Scientist: How does a nanobody grip a surface of short side chains and exposed backbone, dotted with charges and greasy groups? That is the problem posed by this site on a TetR family transcriptional regulator from Sphingomonadaceae.

The target sequence is: MKTIAIFSSLAALALTACDTPAEEPPVVEEKLGDYSAVGTEPGWAVDIKGEEIAFTSQSGNDFTLAVQRMKKTDDGWEVKGFSDRHNINIYITTGVECNDGMSDRVYADTVKIEASENGTLNGCGGAFTESDAGPSA

The starting nanobody is: QVQLVESGGGLVQAGGSLRLSCGASGTIFIMDWMGWYRQASGKQRELVASIYSGGRTKYADSVKGRFTISRDNAKNTVYLQMNSLKPEDTAVYYCKAGRLDYPRWYWYWGQGTQVTVSS

Here is the predicted structure of the unmutated complex.
């Protein structure tokens, strides 16, 4: 496949280059994009928009952090943020469908969060399917 | 705006019963989560019981077997049946409701109702 030789896609990334030589073409930066997740025991929400993580919880431990790391993993994504007072790790397992335990909604992804003041939180993320064609006003 | 209104608090002898009610008004949406917290004097507020719109419940260990939470979705109302009341159940009881409008939770609090259990 000749187009893989297109060098222009290779920024000076901290490339591994080299797992097996052939299986790692020039690194293309994948991005998660805007992403949201929620949980229901306890209630929490995270909203990743741009390079900002907004976290809210039923207990009121709300904060906003800059994204410090966003990494594609074999199973999904890992997003980390931290400041002097807060640390959050967000682990997204893409394609493992998730029900929020309160409704018939089925979310595309399963999410685990580790937050310094909340501990481990479990929930769902991404788009959900729900046929709610309620009448307009 | 959503408003939560509690009722049913009062003074009761130990071993007695009370039933709390809390109705949500000012919205066309059924609350996804409704629950009761309590705060005894000098203590932190604690979750007592909760119920989802689909009926799943959760209870604090201290009230299991004595308290029952239920809801009427058509009335957007949550109830707490409190049986076998003890003096340590004395607290201000607060209704809380939540609506998930993904990706955001909206939380609402009632004003609280006093429950006093005398020995």

Colleague: All structures and binding effects here are computed, and no binder has been made or tested. Numbering runs sequentially along each chain, without an antibody scheme. The nanobody's CDR3 lies across the target's strands around Val38 and Trp44, while CDR1 and CDR2 meet the loops carrying Glu41, Gln58 and Met102.

Scientist: What does Y52S+Y102R do?

Colleague: It is predicted to impair binding severely, and the mutant has no reliable placement. Binder Tyr52, in CDR2, had rested on target Thr40 and Met102, and Tyr102, in CDR3, on target Val38, Tyr107 and Phe128. Both also hydrogen-bonded to backbone. Losing either ring could be responsible.

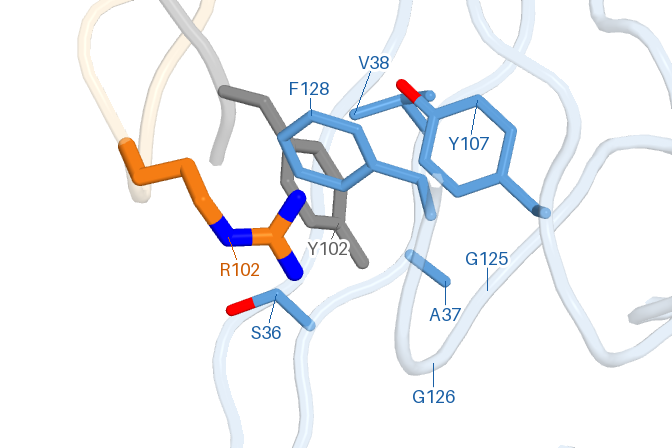
Y102R near target Val38, Tyr107 and Phe128, with the old side chain gray, the new one orange and target residues blue. Here and below, any dashes link polar atoms that lie close in one sampled model; the text goes by what most predictions agree on, which may be fewer bonds.

Scientist: And W33L+Y102A?

Colleague: The modelled interface improves, making this the best design so far. In CDR1, Leu33 lies against target Gln58 as tryptophan did. Binder Ala102 gives up the tyrosine's backbone hydrogen bonds and touches only target Arg105 and Phe128. Smaller side chains may let the loops settle better, though the pair doesn't show which replacement matters.

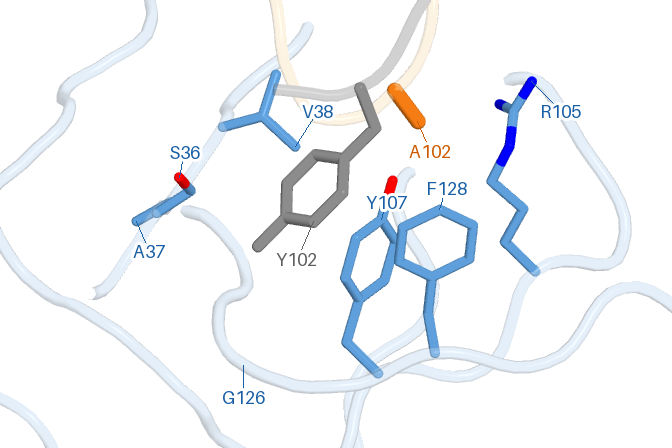
Y102A with target Ser36, Val38, Arg105, Tyr107 and Phe128.

Scientist: Building on that, what about L33R+W105M?

Colleague: The modelled interaction gets much weaker, with no trustworthy bound arrangement. Binder Trp105, in CDR3, had covered target Trp44, Ala45 and Met102 and hydrogen-bonded to the backbone of Gly39 and Trp44. Methionine lacks its flat ring and NH donor, a plausible cause, but the new charge at binder position 33 could also contribute.

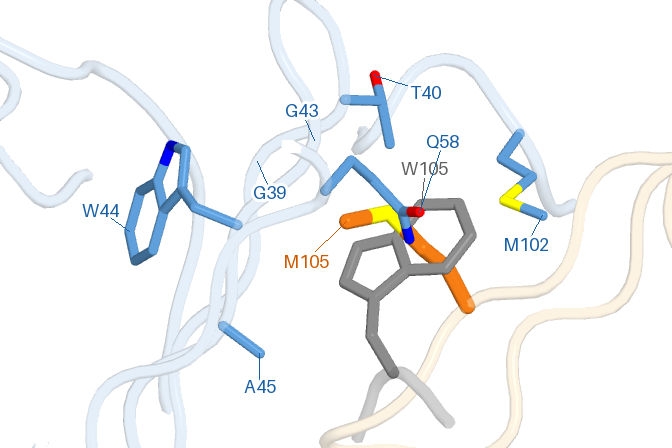
W105M among target Gly39, Trp44, Ala45 and Met102.

Scientist: How does A102D+P103H fare?

Colleague: It underperforms badly in silico. Binder Asp102 trades alanine's packing for a salt bridge with target Lys49, and His103 hydrogen-bonds to target Ser36, which proline merely touched. However, binder Trp105 loses its bond to target Gly39, and binder Asp32 leaves target Met102. The new polar contacts seem to come at the cost of the loop's seating.

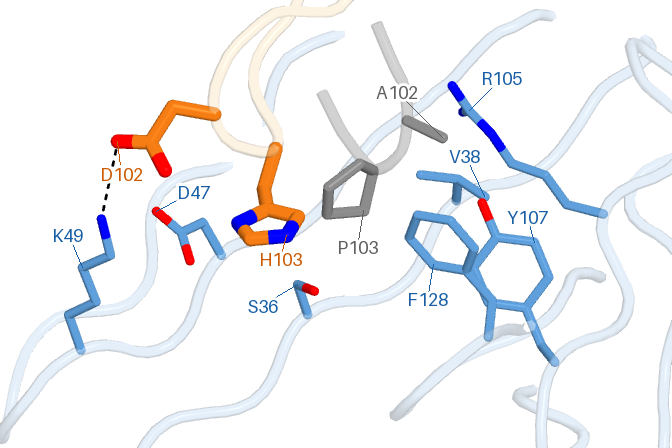
P103H and A102D near target Ser36, Asp47, Lys49 and Phe128.

Scientist: What happens with L33M?

Colleague: That replacement is predicted to improve binding and joins the best design so far. Met33 still rests on target Gln58, but binder Tyr52 exchanges its bond to target Thr40 for bonds to Gln58 and the backbone of Glu41 and Gly43. An unbranched, flexible methionine may give the tyrosine room to settle there.

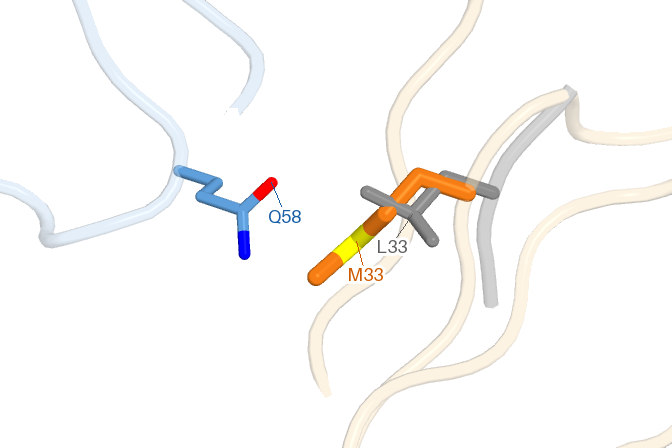
L33M beside target Gln58.

Scientist: And L100F+P103F, both in CDR3?

Colleague: The modelled interface deteriorates sharply. Binder Phe100 keeps leucine's contacts with target Val38 and Met102 and adds Thr40 and Asp100. Binder Phe103 spreads beyond proline's Ser36 and Phe128 to target Val38 and Tyr107. Meanwhile binder Tyr52 loses its bond to target Glu41, and binder Trp105 leaves target Ala45, so the rings may be displacing their neighbours.

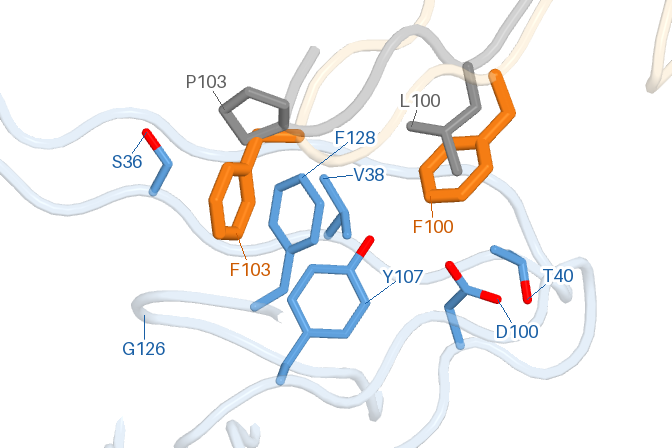
P103F and L100F with target Ser36, Val38, Thr40, Tyr107 and Phe128.

Scientist: What about L100F alone?

Colleague: The modelled interaction gets weaker, though less drastically. The ring again reaches target Thr40 and Asp100, and binder Tyr52 again shifts its backbone bond from target Glu41 to Thr40. Binder Ala102 also slips off target Phe128. Leucine appears to be the better size for this hydrophobic spot.

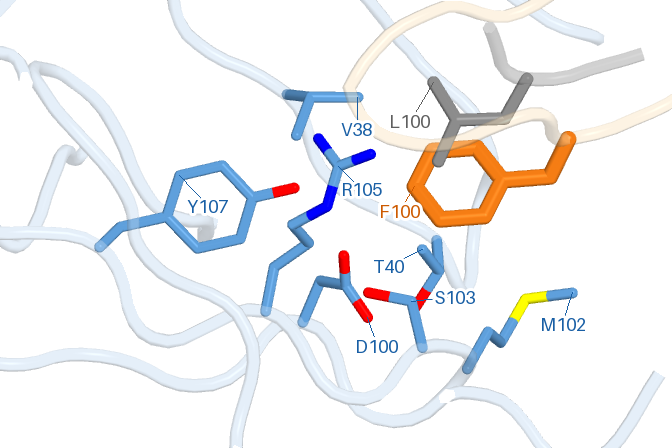
L100F beside target Val38, Thr40, Asp100 and Met102.

Scientist: And P103F alone?

Colleague: It is predicted to impair binding greatly. Phenylalanine keeps proline's contacts and adds target Tyr107 and Gly126, while binder Trp107 loses a hydrogen bond to target Thr56. That hardly explains so large an effect. Proline restricts its own backbone, so it may be holding CDR3 in shape.

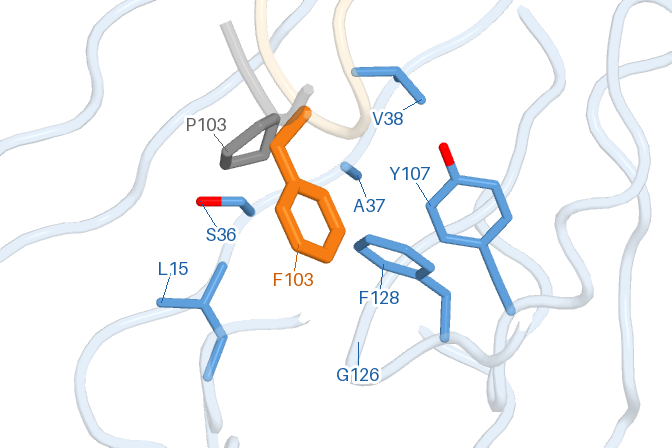
P103F near target Ser36, Tyr107, Gly126 and Phe128.

Scientist: What does G54R do in CDR2?

Colleague: Predicted binding is essentially unchanged, so glycine stays. It had no lasting contact, whereas arginine touches target Met102 and hydrogen-bonds to the backbone of Gly101. Pinning down a long, hydrated side chain may cost about as much as those contacts return.

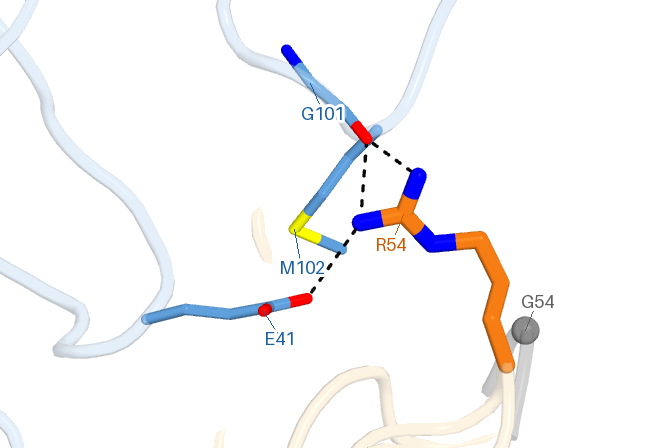
G54R with target Glu41, Gly101 and Met102.

Scientist: How about G54R+P103F?

Colleague: This mutant underperforms by a wide margin in silico. Binder Arg54 again bonds to target Gly101, and Phe103 spreads over target Val38 and Tyr107. Binder Lys96 loses its bond to the backbone of target Ser57, and binder Trp105 leaves target Ala45. Given the single mutants, losing proline is the likely cause.

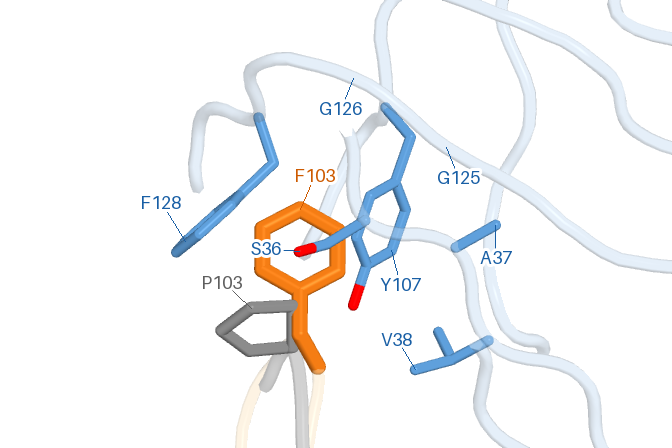
P103F with target Ser36, Val38, Tyr107 and Phe128.

Scientist: And S50V+Y52Q, both in CDR2?

Colleague: The modelled interface deteriorates. Binder position 50 only grazes target Gln58 either way. Gln52 still touches target Met102 and bonds to the backbone of Thr40, but lacks tyrosine's bonds to target Glu41, Gly43 and Gln58. I suspect the shorter side chain cannot span those partners, although valine's share is unknown.

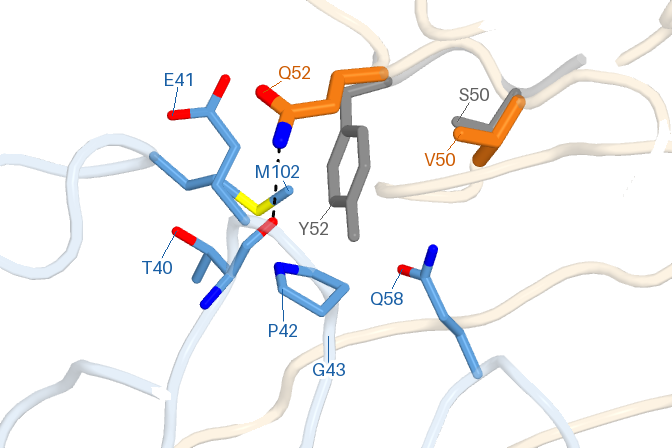
Y52Q and S50V near target Thr40, Glu41, Gly43, Gln58 and Met102.

Scientist: What comes of A102Y, which restores the starting residue?

Colleague: The modelled interaction becomes far weaker. Binder Tyr102 regains its bonds to the backbone of target Ser36 and Gly126 and packs more widely than alanine, so its contacts don't explain the result. Perhaps fitting the ring strains CDR3. This does suggest that alanine contributed to the earlier gain.

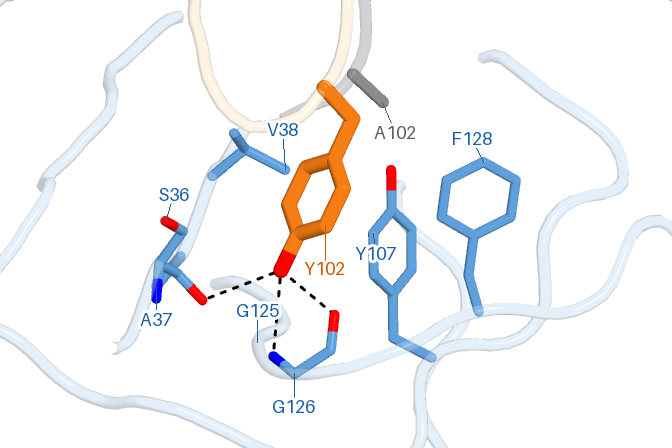
A102Y among target Ser36, Val38, Tyr107, Gly126 and Phe128.

Scientist: What about W107F, near the end of CDR3?

Colleague: It performs about equally in silico, and tryptophan is kept. Phenylalanine covers the same target Gly43, Ser57 and Gln58, and touches target Thr56 instead of hydrogen-bonding to it. An aromatic face seems sufficient here, with that bond adding little.

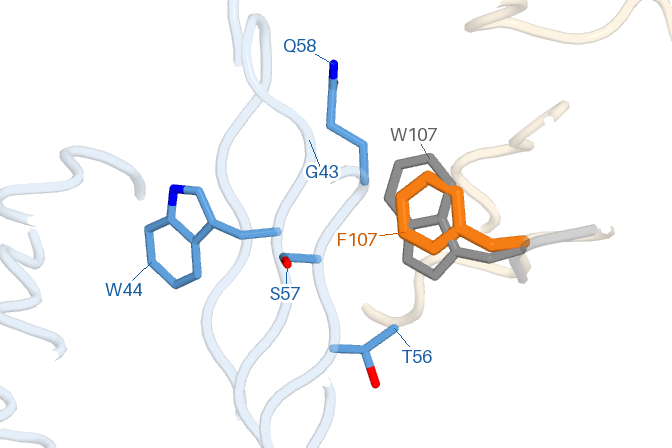
W107F against target Gly43, Thr56, Ser57 and Gln58.

Scientist: And G54R+L100F?

Colleague: The pair is predicted to impair binding heavily. Binder Arg54 now forms a salt bridge with target Asp104, and binder Phe100 adds target Arg105 to leucine's contacts, but binder Tyr52 loses its bond to target Gly43. The penalty exceeds that of L100F alone, so the two larger side chains may interfere around target Met102, which both touch.

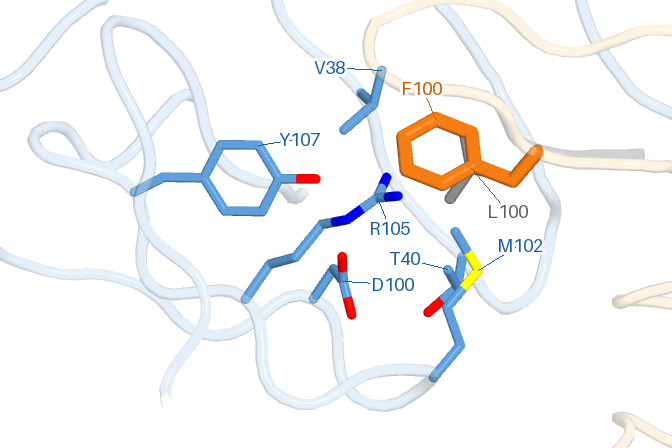
L100F with target Val38, Met102 and Arg105.

Scientist: How does D32E+Y52L turn out?

Colleague: The modelled interface deteriorates drastically, leaving the nanobody's position uncertain. Binder Asp32, in CDR1, and Tyr52 had both rested on target Met102. Leucine cannot supply the tyrosine's hydrogen bonds, which may account for this, but the longer glutamate cannot be cleared.

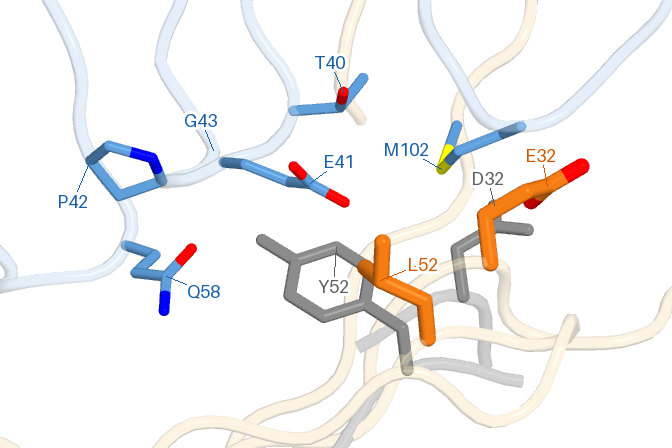
Y52L and D32E near target Glu41, Gly43, Gln58 and Met102.

Scientist: What about M33W+G54R?

Colleague: It underperforms in silico. Binder Trp33 lies on target Gln58 as methionine did, and Arg54 just brushes target Met102 and Ser103. Binder Tyr52 falls back to target Thr40, losing its bonds to Glu41, Gly43 and Gln58. Since G54R alone is neutral, tryptophan is the likelier cause, consistent with position 33 influencing where the tyrosine sits.

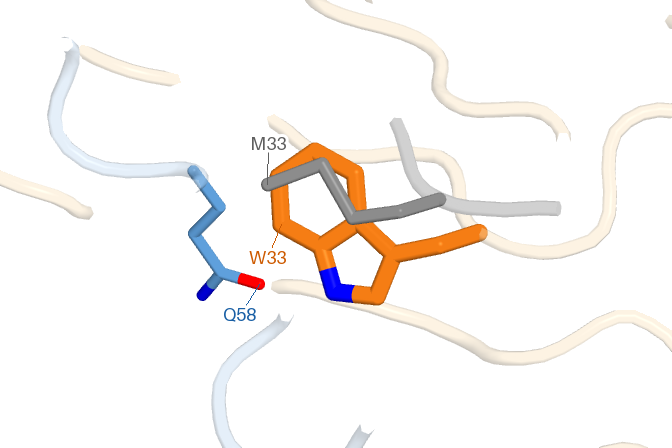
M33W beside target Gln58.

Scientist: And R56D+K96R?

Colleague: The modelled interaction gets stronger, and both replacements are kept. In CDR3, Arg96 preserves lysine's bonds to the backbone of target Ser57 and Gln58, while the binder's framework Tyr37 gains a bond to the Gln58 side chain. In CDR2, Asp56 gives up a salt bridge with target Glu41 and puts a like charge beside it. Better bonding around Gln58 may outweigh that repulsion, but neither replacement is isolated.

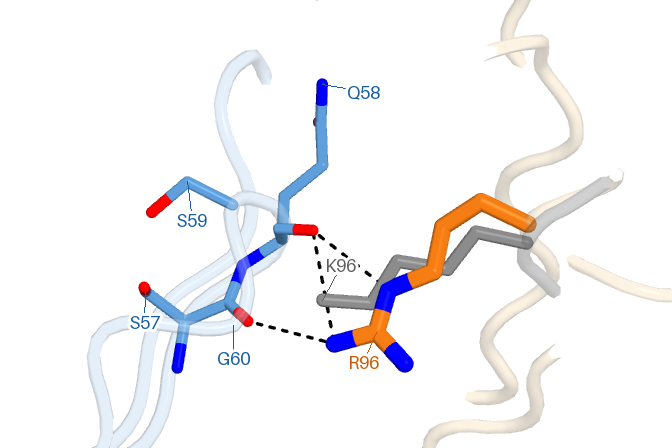
K96R near target Ser57, Gln58, Ser59 and Gly60.

Scientist: Which design is best overall?

Colleague: That one, carrying W33M+R56D+K96R+Y102A relative to the start. It far outperforms the starting nanobody in silico, and its interface is modelled with confidence.

Its sequence is: QVQLVESGGGLVQAGGSLRLSCGASGTIFIMDMMGWYRQASGKQRELVASIYSGGDTKYADSVKGRFTISRDNAKNTVYLQMNSLKPEDTAVYYCRAGRLDAPRWYWYWGQGTQVTVSS

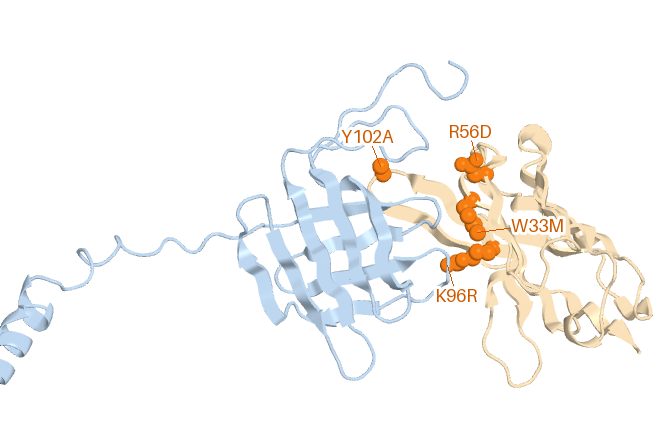
The whole final complex, with the target pale blue, the binder pale orange and side chains that differ from the start as orange spheres.

Scientist: So what does this target want from a binder?

Colleague: The predictions favor side chains that combine packing with hydrogen bonds to exposed backbone. Binder Tyr52 does this at target Glu41 and Gly43, and binder Trp105 at target Gly39 and Trp44, though both were only replaced alongside other residues. Around target Gln58, they favor a flexible methionine at binder position 33, donors such as Tyr37 and Arg96, and an aromatic ring at 107, either tryptophan or phenylalanine.

Across target Val38, Met102 and Phe128, they favor a compact CDR3 with Leu100, Ala102 and Pro103. Binder Arg104 pairs with target Asp47, but its value is untested, and Asp56 has no proven benefit of its own. Avoid aromatic rings at binder positions 100, 102 and 103, and be wary of adding charges just to gain contacts. In these models, extra contacts often accompany a poorer fit.